Side-chain edits in a minibinder against 30S ribosomal protein S23

The target was 30S ribosomal protein S23 from the Bacteroidota/Chlorobiota group.

Target sequence: MHQFEKLKIWQKAMDLVLDVYKATEQFPKEEKYGLISQMQRSAVSIPSNIAEGSGRNSNQQFNYFLAIASGSTSELITQTFLSEKLINEETAGNIVDQCVEISKMNIALQKSLSKKV

Starting binder sequence: SGLFDQAEKYQDKFISKVYELLKAQLEARRTGTPEAIANAEKKAKEVLAALKDLSEYNNYLISKLQ

This is the structural model for those sequences.
């Protein structure tokens, strides 16, 4: 088992990916290379960067990838609003709530890593 | 405050605007009034402005960590 698989933020980011894939299955096929692709890529980027950073040999390098994951999380929030006519309110709200939780966990982790010399 | 405290401030502002927009969108769907629709559009612009500020600071933060 890789070390990142024990991280709660990674586990939540993986759950978010599954929910985004499920939500975008409901989109018209015309969006396959538009919103579907963009949302799925943003969602996958979150746990991917967390895992990559956790494998680096310094807190500064981990924080570099956590900052990238944070950007992807904000991007996904925005794309969820762009899909408002394609996604019901409950599903959109759940995706946004998960993104907000991950964003708060991410900055807390970054702050914790910056305090460890 | 340090680099990460400032990042948190931008993030908190963005998140606050996101939830204001969610609330405004629900009200616009519930009522359908021109006033509620216009308010949701105003909140969307505020989200985009907060996102721009957050993204610029996050890029600065990334450059400092690289």
């Amino acid at each position: 088992m890789h070390q990142f698989e024990k991280l709660k933020i990674w586990q939540k980011a993986m759950d978010l990916v599954l929910d985004v894939y499920k939500a975008t299955e409901q989109f018209p096929k015309e969006e396959k290379y538009g919103l579907i692709s963009q949302m799925q890529r943003s969602a996958v980027s979150i746990p991917s960067n967390i895992a990559e950073g956790s494998g680096r040999n310094s807190n500064q390098q981990f924080n570099y990838f956590l900052a990238i994951a944070s950007g992807s999380t904000s991007e996904l929030i925005t794309q969820t609003f762009l899909s408002e006519k394609l996604i019901n309110e409950e599903t959109a709200g759940n995706i946004v709530d998960q993104c907000v939780e991950i964003s708060k966990m991410n900055i807390a982790l970054q702050k914790s890593l910056s305090k460890k010399v | 405050s340090g680099l990460f405290d400032q990042a948190e401030k931008y993030q908190d502002k963005f998140i606050s605007k996101v939830y204001e927009l969610l609330k405004a969108q629900l009200e616009a769907r519930r009522t359908g009034t021109p006033e509620a629709i216009a308010n949701a559009e105003k909140k969307a612009k505020e989200v985009l402005a907060a996102l721009k500020d957050l993204s610029e600071y996050n890029n600065y933060l990334i450059s400092k960590l690289q």

None of the binders was made or assayed, and all structures and effects on binding are computed predictions.

Step 1. The binder edit Phe14Gln had a strongly negative predicted effect relative to the starting design. Phe14, on the binder's first helix, had rested against target Ser74 and Ile77, whereas glutamine only grazed Ser74. Binder Leu22 also lost target Val96, and binder Arg29 its salt bridge to target Glu84. A polar amide was probably a poor substitute for a ring beside the hydrophobic Ile77.

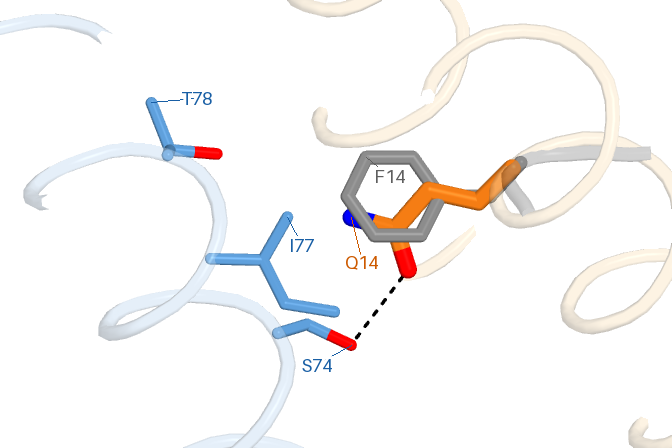
Phe14Gln beside target Ser74, Ile77 and Thr78, with the old side chain in gray, the new one in orange and target residues in blue. Dashes in these pictures mark polar contacts in a single prediction; only those that persist from model to model count as bonds in the text.

Step 2. Leu65Ile was expected to reduce affinity greatly. Near the end of the binder's second helix, leucine had lain against target Gln60, Asn63 and Tyr64, with a backbone hydrogen bond to Gln60. Isoleucine kept these neighbours but lost the bond, and binder Ile62 parted from target Ile68. Branching closer to the backbone may have shifted the helix end.

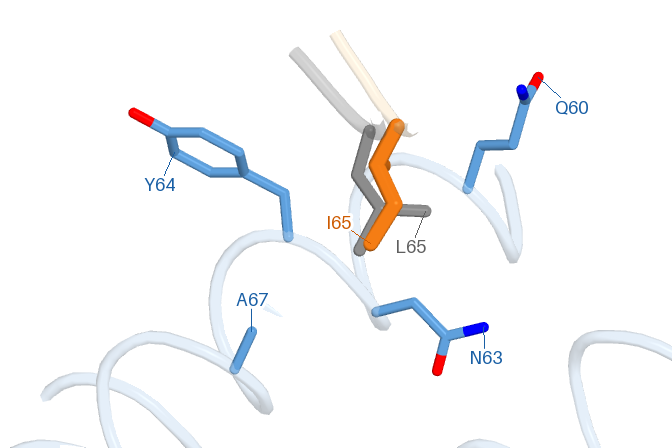
Leu65Ile with target Gln60, Asn63, Tyr64 and Ala67.

Step 3. For Glu8Arg+Leu61Val, the predicted effect was strongly negative. Binder Glu8 had contacted target Ile107 and formed a salt bridge with Lys111, while binder Leu61 had only brushed target Ala67 and Gln110. The variant could not be placed reliably on the target. Repulsion between arginine and Lys111 was a plausible cause, but the two edits could not be separated.

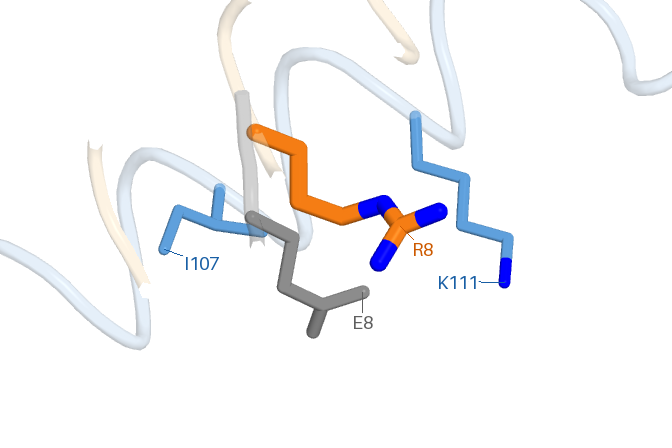
Glu8Arg with target Ile107 and Lys111.

Step 4. Phe4Ser sharply reduced the expected affinity. At the start of the binder's first helix, the ring had nestled among target Asn63, Gln110, Lys111 and Ser114. With serine, no dependable binding arrangement emerged, suggesting that this end of the interface relied on a large side chain to cover the surface.

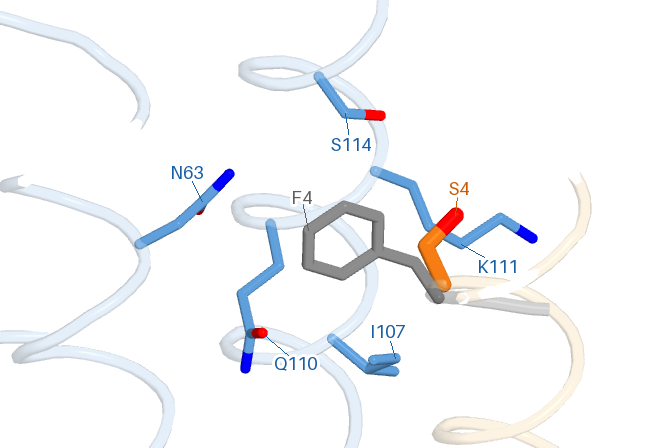
Phe4Ser, laid onto the earlier design's pose, with target Asn63, Ile107, Gln110, Lys111 and Ser114.

Step 5. Asp5Thr+Phe14Gln had a large negative predicted effect. The edits removed both an acid paired with target Lys111 and the ring against target Ser74 and Ile77, leaving the binder's position uncertain. Since Phe14Gln alone had been very costly in step 1, the contribution of Asp5Thr remained unknown.

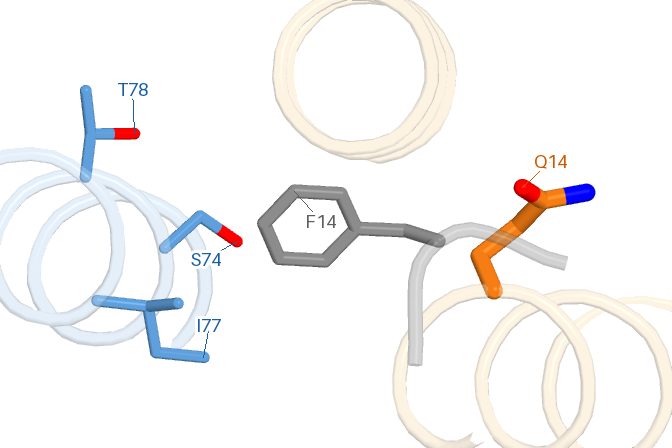
The Phe14Gln edit of this pair, with target Ser74, Ile77 and Thr78.

Step 6. Glu8Asp was expected to reduce affinity. Aspartate retained the salt bridge to target Lys111 and the contact with Ile107, and also lay against Lys111, so the contacts did not explain the decline. Being a methylene group shorter, it may have reached its partner with less favourable geometry.

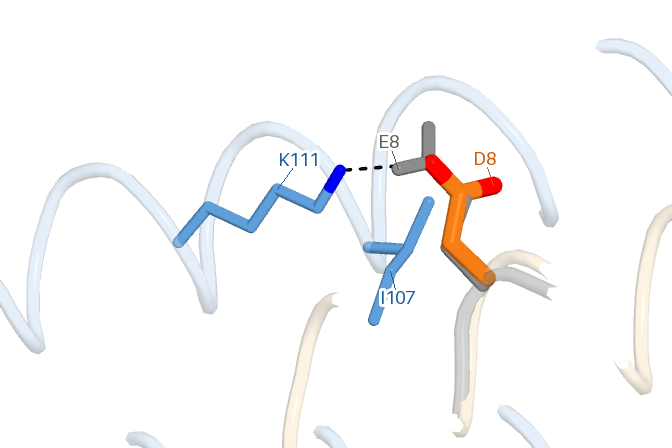
Glu8Asp beside target Ile107 and Lys111.

Step 7. The predicted effect of Asn58Ser was strongly negative, leaving the starting design still the running best. Asn58, on the binder's second helix, had formed a hydrogen bond to the backbone of target Ala67, whereas serine made no lasting contact. Although serine can also donate a hydrogen bond, it was probably too short to span the gap.

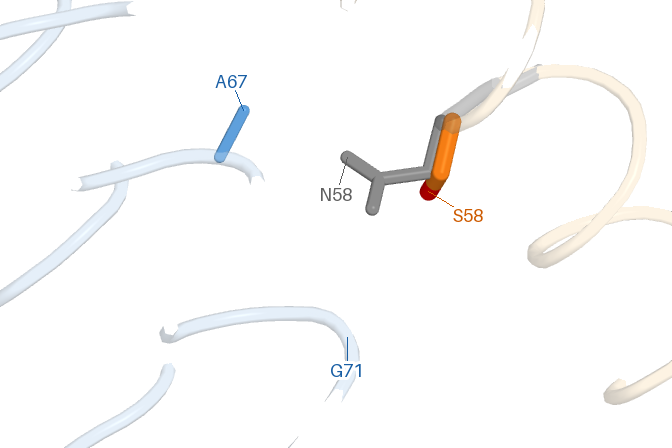
Asn58Ser with target Ala67 and Gly71.

Step 8. Leu51Phe was expected to enhance affinity, and this variant became the running best. On the binder's second helix, leucine had met only target Thr78, while phenylalanine extended to Ser74 and Glu75 as well. The broader coverage by the flat ring apparently outweighed the loss of the salt bridge between binder Arg29 and target Glu84.

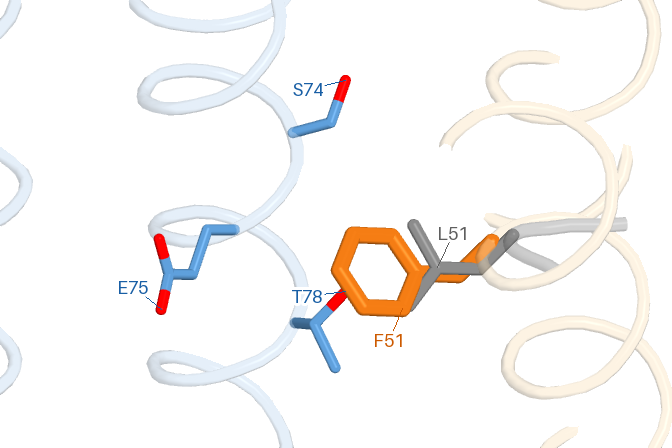
Leu51Phe with target Ser74, Glu75 and Thr78.

Step 9. Asp5Tyr+Val18Met, made on the new running best, had a strongly negative predicted effect. Binder Asp5 had paired with target Lys111, and binder Val18 had sat against target Ile77 and Phe81. No trustworthy placement was obtained for the variant. The lost charge, crowding by the longer methionine, or both could have been responsible.

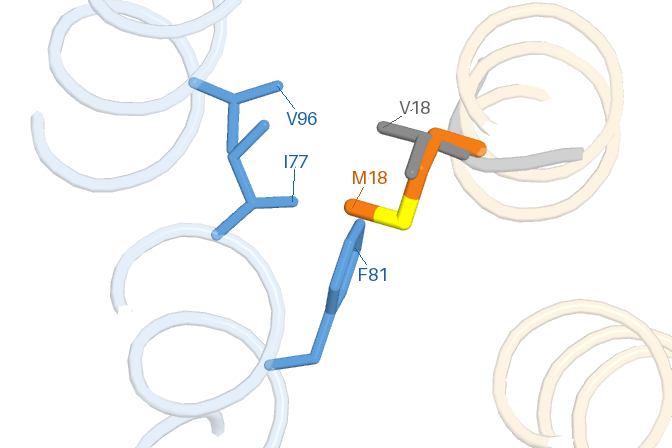
Val18Met, laid onto the earlier design's pose, with target Ile77, Phe81 and Val96.

Step 10. With Leu21Phe+Ile62Thr, the expected affinity fell steeply. Binder position 21 remained against target Phe81, while threonine at 62 kept target Tyr64 and Ala67 but lost Ile68. Binder Gln11 and Ile15 also separated from target Ile107 and Lys104, respectively, although binder Arg29 regained target Glu84. Either less hydrophobic surface at 62 or more bulk at 21 might have contributed.

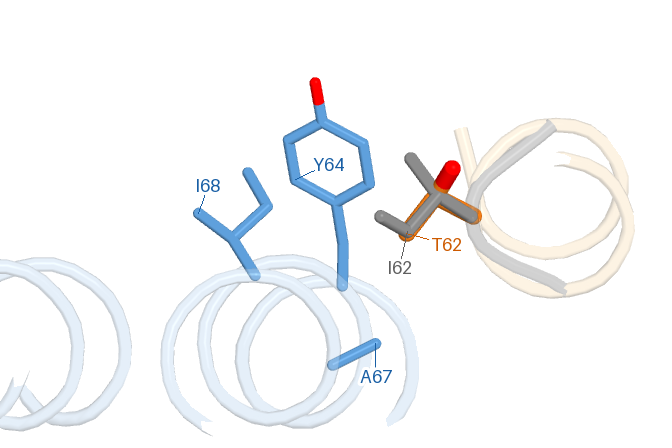
Ile62Thr with target Tyr64, Ala67 and Ile68.

Step 11. Leu21Tyr gave a negative predicted effect. Like leucine, tyrosine at this first-helix position contacted target Phe81, and it added a hydrogen bond to target Glu84. However, the neighbouring binder Leu22 lost touch with target Val96. Accommodating the larger ring may have cost more than the new bond returned.

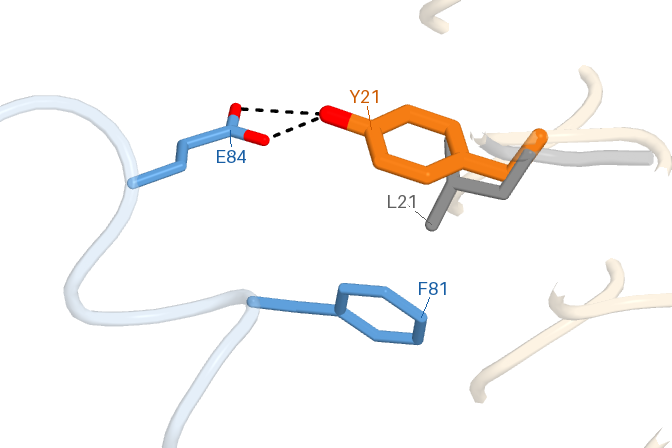
Leu21Tyr with target Phe81 and Glu84.

Step 12. Leu26Arg+Leu54Asn enhanced the expected affinity, and both edits joined Leu51Phe in the running best. On the binder's first helix, Leu26 had only skimmed target Glu89, with which arginine formed a salt bridge. On the second, Leu54 had scarcely reached target Ser74, to which asparagine formed a hydrogen bond. Each edit gave a polar target residue a complementary partner, but neither could be credited alone.

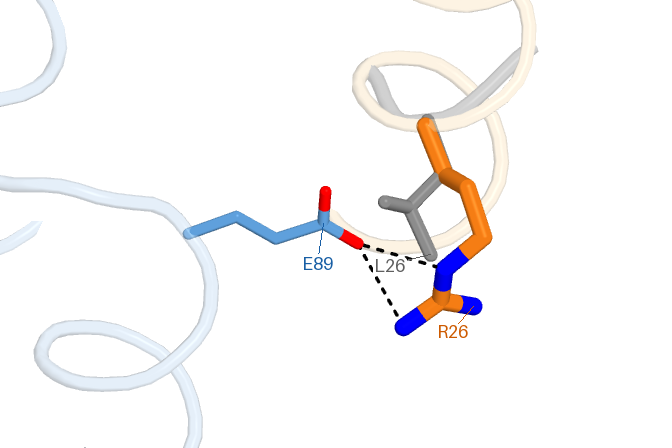
Leu26Arg with target Glu89.

Step 13. Asn58His was expected to reduce affinity by a wide margin. Histidine leaned against target Ser70 instead of bonding to the backbone of Ala67, and binder Leu65 lost its packing against target Gln60. Since both a smaller and a larger polar residue had forfeited this bond, the site appeared to require the particular reach and shape of asparagine.

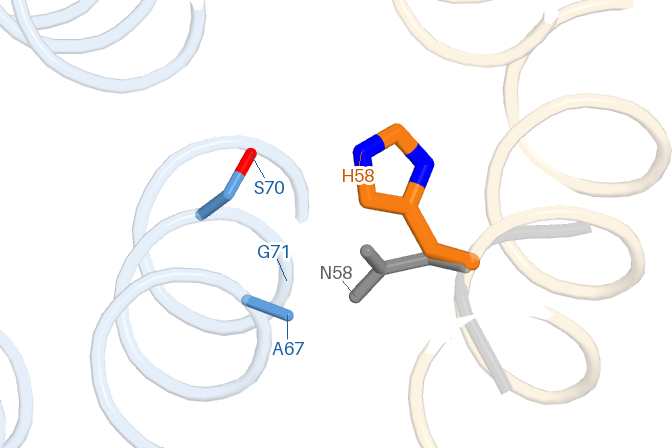
Asn58His with target Ala67, Ser70 and Gly71.

Step 14. The predicted effect of Leu21Gly was positive, and the edit was carried forward. Glycine kept only a trace of leucine's contact with target Phe81, but contacts shifted elsewhere. Binder Phe4 gained target Ile107, binder Tyr19 gained target Val96, and binder Asp12 formed a salt bridge with target Lys104. Meanwhile, binder Ile15, Val18 and Leu65 lost packing against target Lys104, Phe81 and Gln60, respectively. Although glycine usually destabilizes helices, removing bulk here may have let the binder settle more favourably, consistent with the poorer results of both variants carrying a ring at 21.

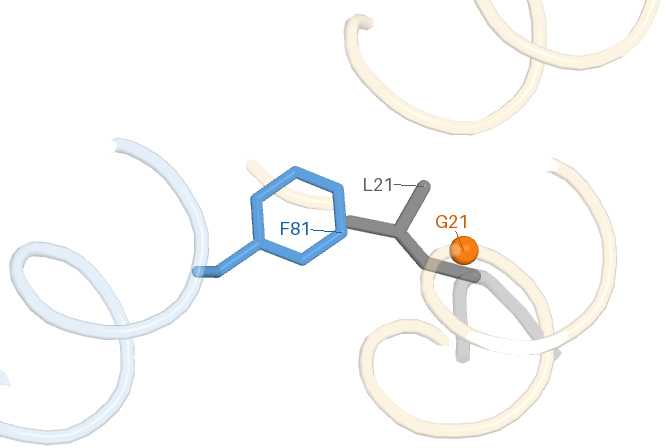
Leu21Gly with target Phe81.

Step 15. Arg29Ile was essentially neutral in its predicted effect and was not retained. Late in the binder's first helix, arginine had formed salt bridges with target Glu84 and Glu89 in the running best, whereas isoleucine made only glancing contact with Glu89. These bridges apparently added little, perhaps because binder Arg26 already supplied a positive charge nearby.

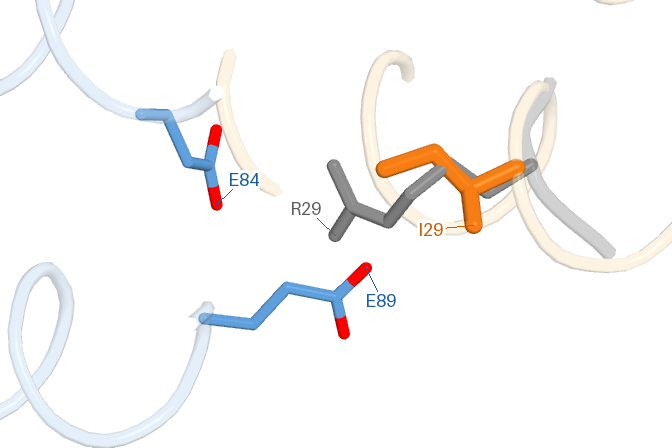
Arg29Ile with target Glu84 and Glu89.

Step 16. Gly21Leu+Leu65Val greatly reduced the expected affinity. Restoring binder Leu21 recovered its contact with target Phe81 but undid the contacts gained in step 14. Valine at 65 kept the backbone hydrogen bond to target Gln60 and the contact with Tyr64, yet lost Asn63. The decline exceeded the gain in step 14, suggesting that the shorter, branched valine carried a cost of its own.

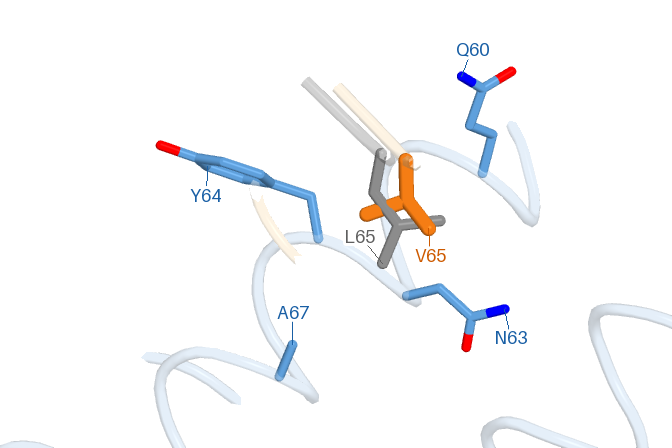
Leu65Val with target Gln60, Asn63, Tyr64 and Ala67.

The best design overall was that of step 14, carrying Leu21Gly+Leu26Arg+Leu51Phe+Leu54Asn. Relative to the starting design, the combined predicted effect was strongly positive.

Final binder sequence: SGLFDQAEKYQDKFISKVYEGLKAQREARRTGTPEAIANAEKKAKEVLAAFKDNSEYNNYLISKLQ

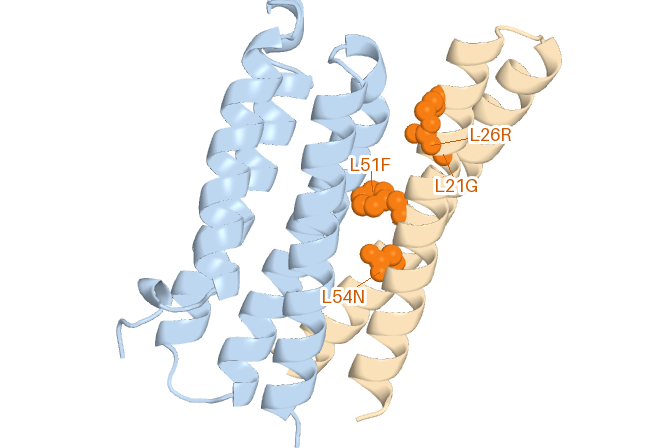
The whole final complex, with the target in pale blue, the binder in pale orange and the side chains that differ from the start as orange spheres.

Taken together, the predictions favoured a binder that laid large hydrophobic side chains along the target's helices. Binder Phe4 covered the patch around target Gln110 and Lys111, binder Phe14 met target Ser74 and Ile77, and binder Phe51 spanned target Ser74, Glu75 and Thr78. At binder position 65, beside target Asn63 and Tyr64, leucine was preferred to side chains branching near the backbone. Binder Asp5, Val18 and Ile62 also lay in the interface, but were altered only in paired edits, so their individual importance remained unresolved.

Among polar residues, the predictions favoured a close match of length and chemistry: asparagine at binder position 58 for the backbone of target Ala67, and glutamate rather than aspartate at 8 for target Lys111. Binder Arg26 and Asn54, facing target Glu89 and Ser74, were favoured as a pair, whereas the charge at binder position 29 appeared dispensable in the final design. The predictions argued against exchanging the rings at binder positions 4 and 14 for smaller polar groups, resizing the side chain at 58, or adding bulk at 21, where glycine fared best opposite target Phe81.